User: The target is an antibiotic biosynthesis monooxygenase from Labrenzia sp. OB1.

Target sequence: MPSSLFIFAEIKPKPEHFKDAQKAIIGILDQTRAESGCRSFKLFEAPDQDTLYLFEEWQDQDALDQHHAQPYTSAVFKAYEGWLAQPPHILPLHGVK

Starting antibody Fv, with heavy (HC) and light (LC) chains each numbered sequentially: VH: QVQLVQSGAELKKPGSSVKVSCKASGYTFTQYSMNWVKQAPGQGLEWIGRISPSKGETHYNQDFKDKATLTVDKSTNTAYMELSSLRSEDTAVYYCARAIYLFTWDWGQGTLVTVSS VL: DIQMTQSPSTLSASVGDRVTITCKASENIHFFLSWYQQKPGKAPKLLIYGASSRYTGVPSRFSGSGSGTDFTLTISSLQPDDFATYYCGQVRSKPPTFGQGTKVEVK

Structure prediction before any mutation:
Amino acid sequence: MPSSLFIFAEIKPKPEHFKDAQKAIIGILDQTRAESGCRSFKLFEAPDQDTLYLFEEWQDQDALDQHHAQPYTSAVFKAYEGWLAQPPHILPLHGVK
Amino acid sequence: QVQLVQSGAELKKPGSSVKVSCKASGYTFTQYSMNWVKQAPGQGLEWIGRISPSKGETHYNQDFKDKATLTVDKSTNTAYMELSSLRSEDTAVYYCARAIYLFTWDWGQGTLVTVSS
Amino acid sequence: DIQMTQSPSTLSASVGDRVTITCKASENIHFFLSWYQQKPGKAPKLLIYGASSRYTGVPSRFSGSGSGTDFTLTISSLQPDDFATYYCGQVRSKPPTFGQGTKVEVK
């Protein structure tokens, strides 16, 4: 299989908006996972509920671009402008094997 | 690691064409779009277009639709940009650039194309 | 098309100065803003992506902030190696667009 684009995202909401930020991603999970170029899209939270983590796997850059163009994705980014303590920290990753 | 190595400088006459190459290494060529950018002398950066190597799909800046043609050769991991009907305004450094994140590009070293009579 | 407006166009500074460059987008680009450094005869070099994330190997004196339409690049204490032209760029919408650049030169 061709290798994937892997994305790890660290999301630090303001404390009063942690649940809002979490709900926003939950609200797009089904739509995102249904995108033809999405191979994996998983949401995690830190045990002390101060940080959200996304682990994403996309077929290629075009698939990721198409995801970012979706109205539901844009709505999350717009909401995050007011809800996050800092911009998301995004790490592209390569598989080791 | 990732390298984008472009072909050398070109001196061209008005009305001719030029084909600039960009050889990629250090990553899976077919998984990333290749972008091309123009920088005229003393000027800023202007996006020309992009090509998706897996299917050869192209998207062009309106200003370059009739000027630039983007292609790839997957067997050599090489992207090409051909500029047609060269004019003095086409004198610039041309960069290839690969997206390495959602927001960022990794750039080739640039190719100077000079158009003069 | 999303227009990216940088200011100032030119900035004279001394080693040790705090330097601030701004970039304004004509439409909301959320966090999809990158900063590049370019020296004469060289390709642009990525400094900051995602508005505030430093690229690998970039010194901590470089920082980025902002979201939406207003973004800032700050050099906390200018070094001799930092005299260059700086560009912001967005890839949120097609076509990708860049600011006109800010030249940081010796005072």
């Amino acid at each position: 299989m061709p290798s994937s684009l892997f994305i790890f995202a660290e999301i630090k909401p303001k404390p009063e908006h942690f649940k809002d930020a979490q709900k926003a991603i939950i609200g797009i999970l089904d739509q995102t996972r249904a995108e033809s170029g999405c191979r994996s899209f998983k949401l995690f939270e830190a045990p002390d509920q101060d940080t959200l983590y996304l682990f994403e796997e996309w077929q290629d850059q075009d698939a990721l671009d198409q995801h970012h163009a979706q109205p539901y994705t844009s709505a999350v980014f717009k909401a995050y402008e007011g809800w996050l303590a800092q911009p998301p920290h995004i790490l592209p990753l390569h598989g080791v094997k | 690691q990732v390298q984008l190595v472009q072909s050398g400088a070109e001196l061209k006459k008005p009305g001719s064409s030029v084909k600039v190459s960009c050889k990629a290494s250090g990553y899976t060529f077919t998984q990333y779009s290749m972008n091309w950018v123009k920088q005229a002398p003393g000027q800023g950066l202007e996006w020309i277009g992009r090509i998706s190597p897996s299917k050869g799909e192209t998207h062009y800046n309106q200003d370059f639709k009739d000027k630039a043609t983007l292609t790839v050769d997957k067997s050599t991991n090489t992207a090409y940009m051909e500029l047609s009907s060269l004019r003095s305004e086409d004198t610039a450094v041309y960069y290839c650039a690969r997206a390495i994140y959602l927001f960022t590009w990794d750039w080739g070293q640039g190719t100077l194309v000079t158009v003069s009579s | 098309d999303i227009q990216m407006t940088q200011s100032p166009s030119t900035l004279s500074a001394s080693v040790g100065d705090r330097v601030t460059i701004t970039c304004k987008a004509s439409e909301n680009i959320h966090f999809f803003l990158s900063w590049y450094q370019q020296k004469p005869g060289k390709a642009p070099k990525l400094l900051i992506y995602g508005a505030s994330s430093r690229y690998t190997g970039v010194p901590s004196r470089f920082s980025g902030s902002g979201s939406g339409t207003d973004f800032t690049l700050t050099i906390s204490s200018l070094q001799p190696d930092d005299f260059a032209t700086y560009y912001c760029g967005q890839v949120r919408s097609k076509p990708p667009t860049f600011g006109q650049g800010t030249k940081v030169e010796v005072k």

Advisor: All structures and binding effects here are model predictions, not experimental findings.

User: What does HC Q31G do? This CDR-H1 glutamine hydrogen-bonds to target S3 and the backbones of S3 and Q59.

Advisor: It underperforms the starting design in silico. Glycine keeps only a backbone hydrogen bond to target Q61. Having no side chain to meet S3 and Q59 probably accounts for the drop.

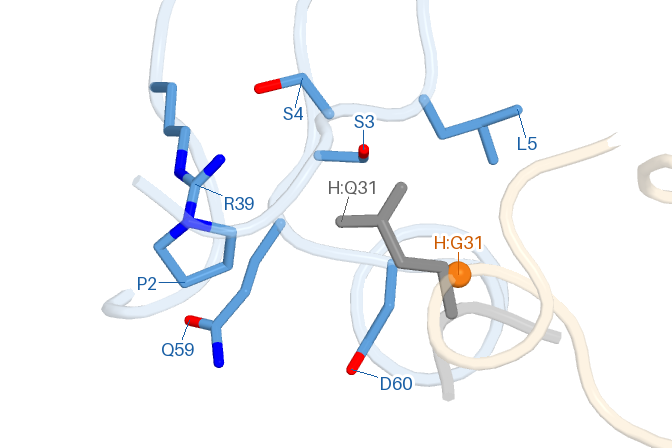
HC Q31G near target S3, Q59 and D60, with the old side chain gray, the new one orange and target residues blue. The close-ups each come from a single predicted structure, whose polar contacts are dashed; the description keeps to bonds found in a majority of the models.

User: And HC Q31L + L102N? Besides that glutamine, this replaces a CDR-H3 leucine lying against target L64, H68 and I90.

Advisor: Predicted affinity is higher, making this the current lead. HC L31 rests against target S3, S4 and D60, while HC N102 hydrogen-bonds to H68. Leucine may replace polar bonds with packing, and asparagine suits a histidine neighbor, but neither mutation can be credited alone.

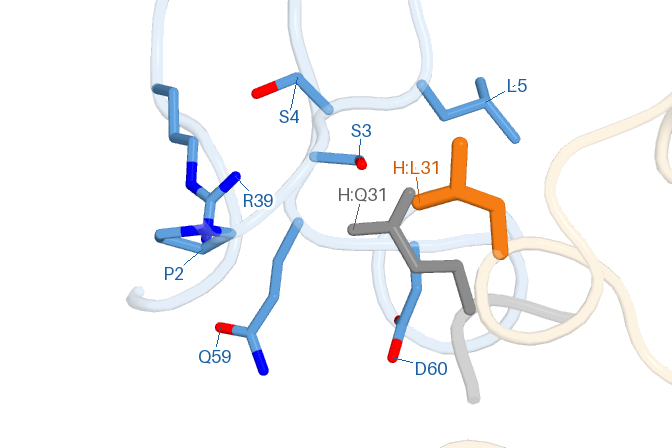
HC Q31L beside target S3, S4, Q59 and D60.

User: How about HC Y32S + LC G50R? The tyrosine contacts target L5, and the CDR-L2 glycine grazes P87 and P88.

Advisor: The variant ranks far lower than the current lead. No reliable binding pose emerges, so there are no new contacts to interpret. Removing an aromatic ring or crowding the interface with arginine could be responsible.

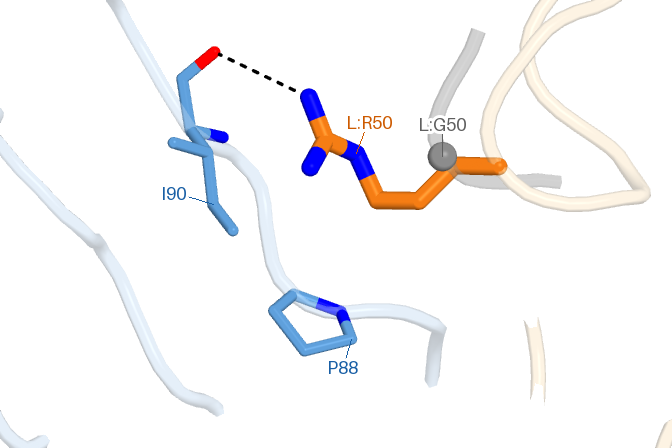
LC G50R with target P88 and I90.

User: What about HC F103R, in CDR-H3? The phenylalanine sits against target H68 and I90.

Advisor: The predicted effect is strongly negative. Arginine forms a salt bridge with target D65, but the ring's contacts disappear and HC N102 loses hold of H68. The new charge pair apparently cannot repay the lost packing.

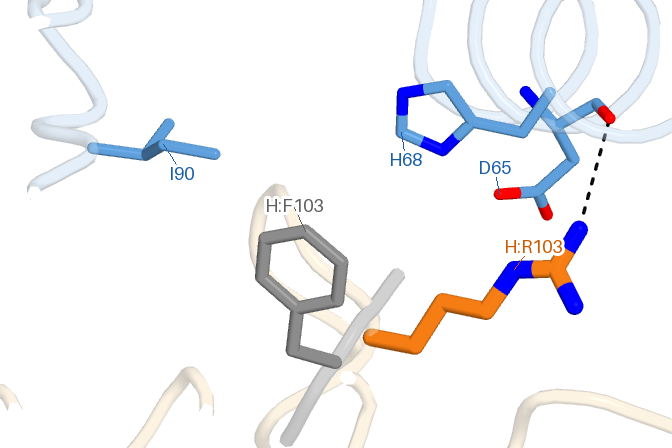
HC F103R among target D65, H68 and I90.

User: LC F31H changes a CDR-L1 ring nestled among target Y80, E81, P87 and P88. How does it fare?

Advisor: It is far inferior by the score. Histidine touches only target F77 and P88, and HC F103 slips off I90. This patch of aromatics and prolines probably suits phenylalanine better than a smaller, more polar ring.

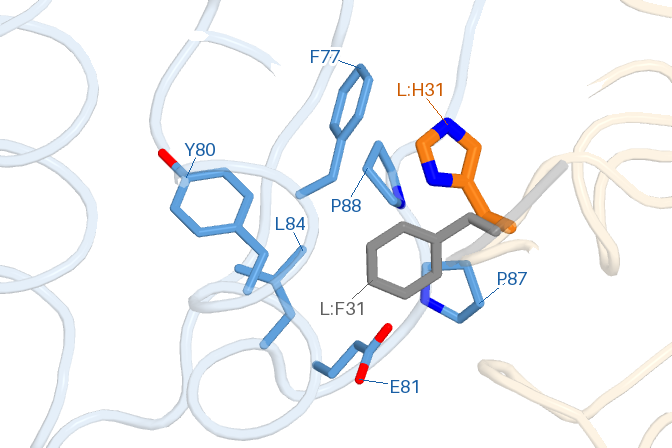
LC F31H with target F77, Y80, E81, P87 and P88.

User: What happens with HC F103M + LC F31W? These are the same two rings, facing target H68 and I90 and the Y80–P88 patch, respectively.

Advisor: The pair ranks lower than the current lead. Tryptophan reaches target F77, Y80, P87 and P88, but methionine finds no lasting contact, and HC N102 again loses H68. That echoes HC F103R and suggests the HC ring matters, though tryptophan's own effect is unresolved.

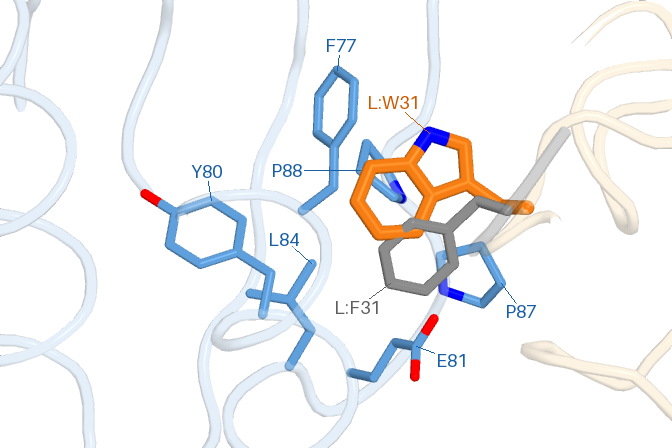
LC F31W with target F77, Y80, E81, P87 and P88.

User: Consider LC F32L + Y49Q. The phenylalanine touches target F77, and the framework tyrosine lies against I90 and hydrogen-bonds to its backbone.

Advisor: Predicted affinity is much lower. Leucine makes no consistent contact, and glutamine only skims target I90. Both replacements probably fall short of surfaces the rings reach, though their shares of the loss are unknown.

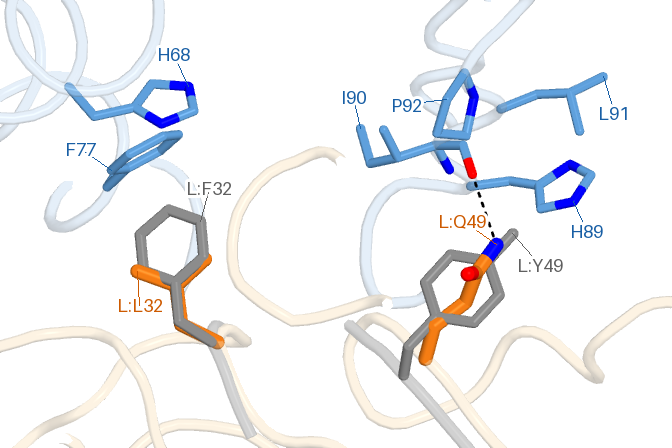
LC Y49Q + F32L with target H68, F77 and I90.

User: And HC T28A? This CDR-H1 threonine just brushes target S3.

Advisor: It underperforms in silico. Alanine brushes S3 too, and the only contact lost is elsewhere, between LC A51 and target P87. The contacts offer no clear explanation.

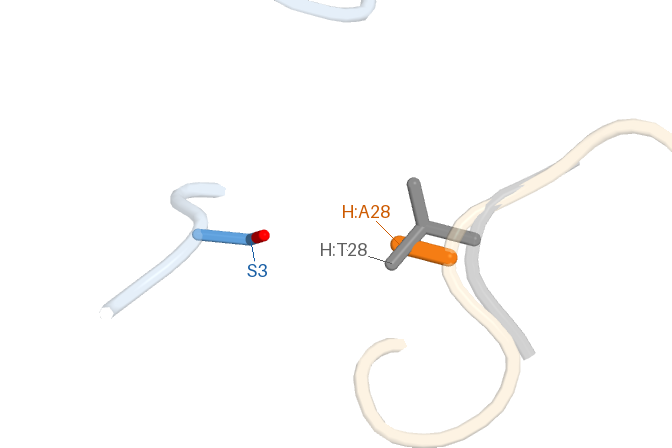
HC T28A beside target S3.

User: What does LC S52A do? The CDR-L2 serine rests against target P87.

Advisor: The predicted effect is positive, and the variant becomes the current lead. Alanine keeps the same contact. A methyl group plausibly suits proline's nonpolar ring better than a hydroxyl does.

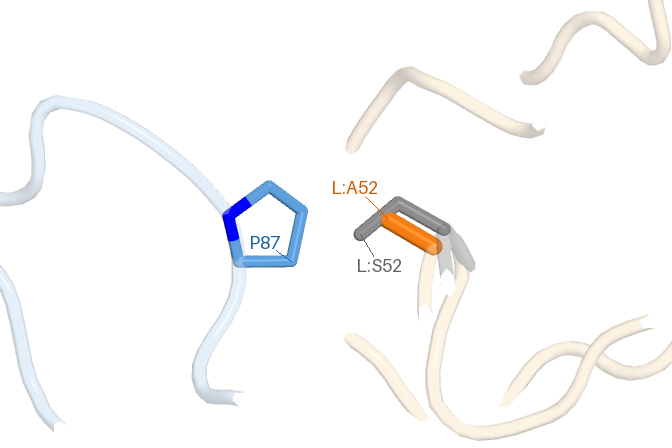
LC S52A beside target P87.

User: How does HC T28N + LC G50N compare? The threonine has only a glancing contact with target S3, as does the glycine with P87 and P88.

Advisor: It outperforms the current lead in silico and takes its place. LC N50 hydrogen-bonds to the target's P88 backbone and touches I90, while HC N28 has no stable partner. HC L31 shifts from target S3, S4 and D60 to H94, which HC Y32 now hydrogen-bonds. The new backbone bond is a plausible contributor, but neither mutation is tested alone.

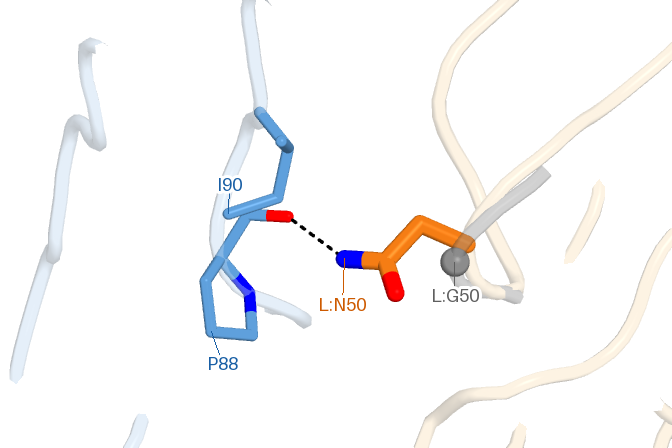
LC G50N with target P88 and I90.

User: What about HC L31M + Y101F? The leucine touches target H94, and the CDR-H3 tyrosine lies among I7, L64, H68 and I90.

Advisor: This ranks far lower. Methionine lies along target S3, S4, L5 and D60. Phenylalanine keeps I7, L64 and a backbone bond to Q61, but trades H68 and I90 for L5 and P92. Tyrosine's hydroxyl may help position the ring, although methionine could also be responsible.

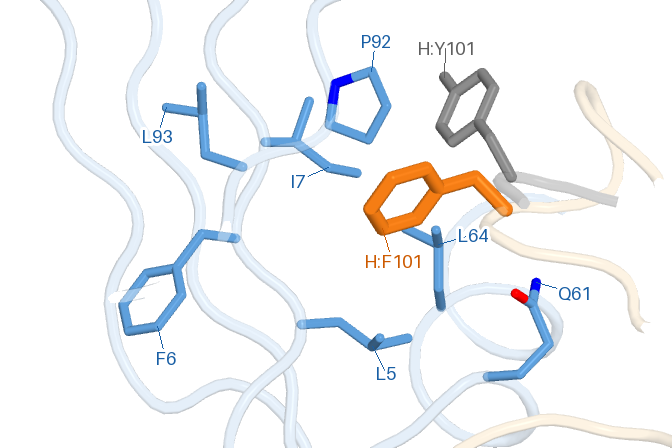
HC Y101F with target L5, I7, Q61, L64 and P92.

User: And HC K55Q + LC S53R? The CDR-H2 lysine hardly reaches target Q59, and the CDR-L2 serine hydrogen-bonds to H89.

Advisor: By the score, it is far inferior to the current lead. Glutamine has no regular partner. Arginine lies against target H89 but bonds to the P87 backbone instead, and HC Y101 loses I7 and L64. The long side chain may disturb how the antibody sits, though the lysine's removal could matter too.

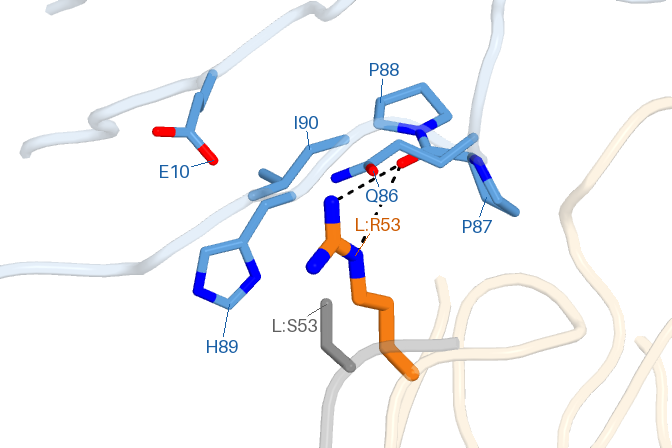
LC S53R with target P87, P88 and H89.

User: How about HC I100Y + LC Y49M? The CDR-H3 isoleucine contacts target P92, and the tyrosine holds I90 through packing and a backbone hydrogen bond.

Advisor: Predicted affinity is lower. HC Y100 still meets target P92, while methionine only grazes I90 and P92. As with LC Y49Q, the I90 bond is gone, a likely cost, although both variants carry a second mutation.

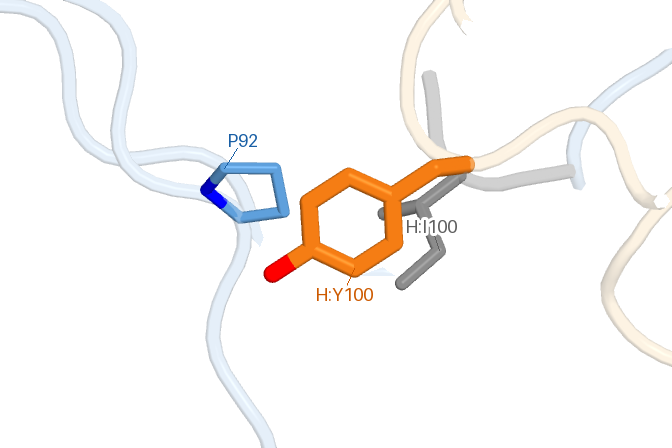
HC I100Y beside target P92.

User: What does LC H30Y + K94E do? The CDR-L1 histidine touches target F77 and K78 and hydrogen-bonds to E81, while the CDR-L3 lysine is just within reach of D65.

Advisor: It underperforms badly in silico. Tyrosine touches the same three residues without the hydrogen bond, glutamate finds no partner, and HC R50 loses its salt bridge to target D65. Both the missing bond and a negative charge near D65 may hurt.

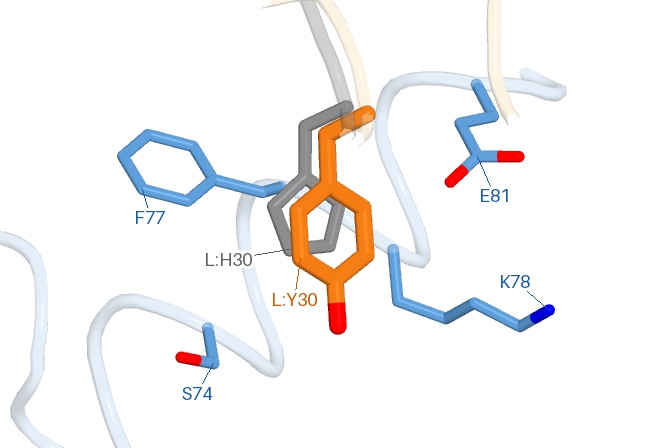
LC H30Y with target S74, F77, K78 and E81.

User: And LC N50M + S53Q? The asparagine bonds to the target's P88 backbone and touches I90, and the serine bonds to H89.

Advisor: The predicted effect is negative, so the current lead stays. Methionine touches target P88 and I90 without the bond. Glutamine keeps the H89 bond and adds one to the I90 backbone, while LC R92 loses its bond to H68. Short polar side chains may fit this loop better, but the two effects cannot be separated.

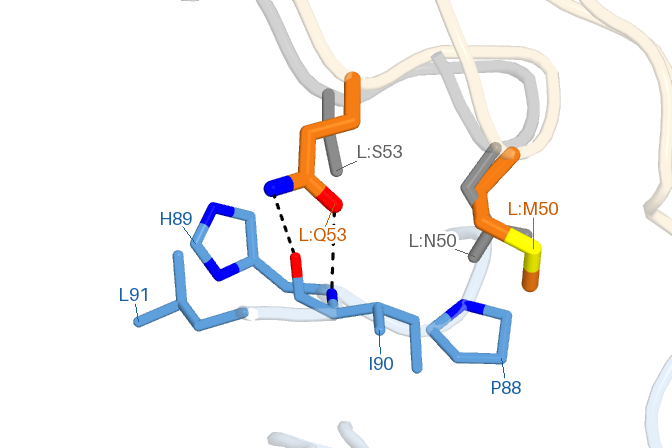
LC S53Q + N50M along target P88, H89, I90 and L91.

User: Which design is best overall?

Advisor: The one carrying HC T28N + Q31L + L102N and LC G50N + S52A. It ranks far higher than the start, and its interface is confidently predicted.

Final sequence: VH: QVQLVQSGAELKKPGSSVKVSCKASGYNFTLYSMNWVKQAPGQGLEWIGRISPSKGETHYNQDFKDKATLTVDKSTNTAYMELSSLRSEDTAVYYCARAIYNFTWDWGQGTLVTVSS VL: DIQMTQSPSTLSASVGDRVTITCKASENIHFFLSWYQQKPGKAPKLLIYNAASRYTGVPSRFSGSGSGTDFTLTISSLQPDDFATYYCGQVRSKPPTFGQGTKVEVK

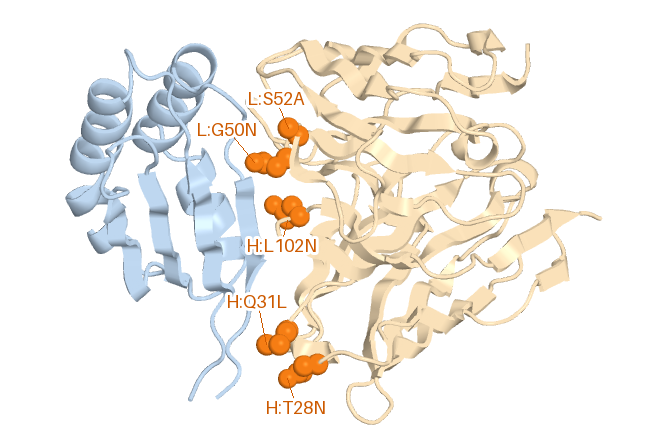
The final complex, with the target pale blue, the binder pale orange and side chains that differ from the start as orange spheres.

User: What does this target want from a binder?

Advisor: The predictions favor aromatic rings on its nonpolar surfaces. Single mutations support phenylalanine at LC 31, against target Y80, P87 and P88, and at HC 103, which meets H68 and I90 in earlier leads. Paired mutations suggest keeping HC Y101 among target I7, L64, H68 and I90, LC F32 against F77, and LC Y49 on I90.

Along target P87–I90, the predictions favor compact LC side chains: alanine at 52 and, less certainly, hydrogen-bonding asparagine at 50 and serine at 53. Polar partners complete the modelled interface, with LC H30 bonding to target E81, HC N102 to D65, and HC R50 pairing with D62 and D65. HC 31 does better with a side chain than without, and the lead has leucine there.

The predictions argue against trading interface rings for charged or smaller residues, even to gain a salt bridge. More tentatively, they disfavor long side chains at LC 50 and 53 and added negative charge near target D65.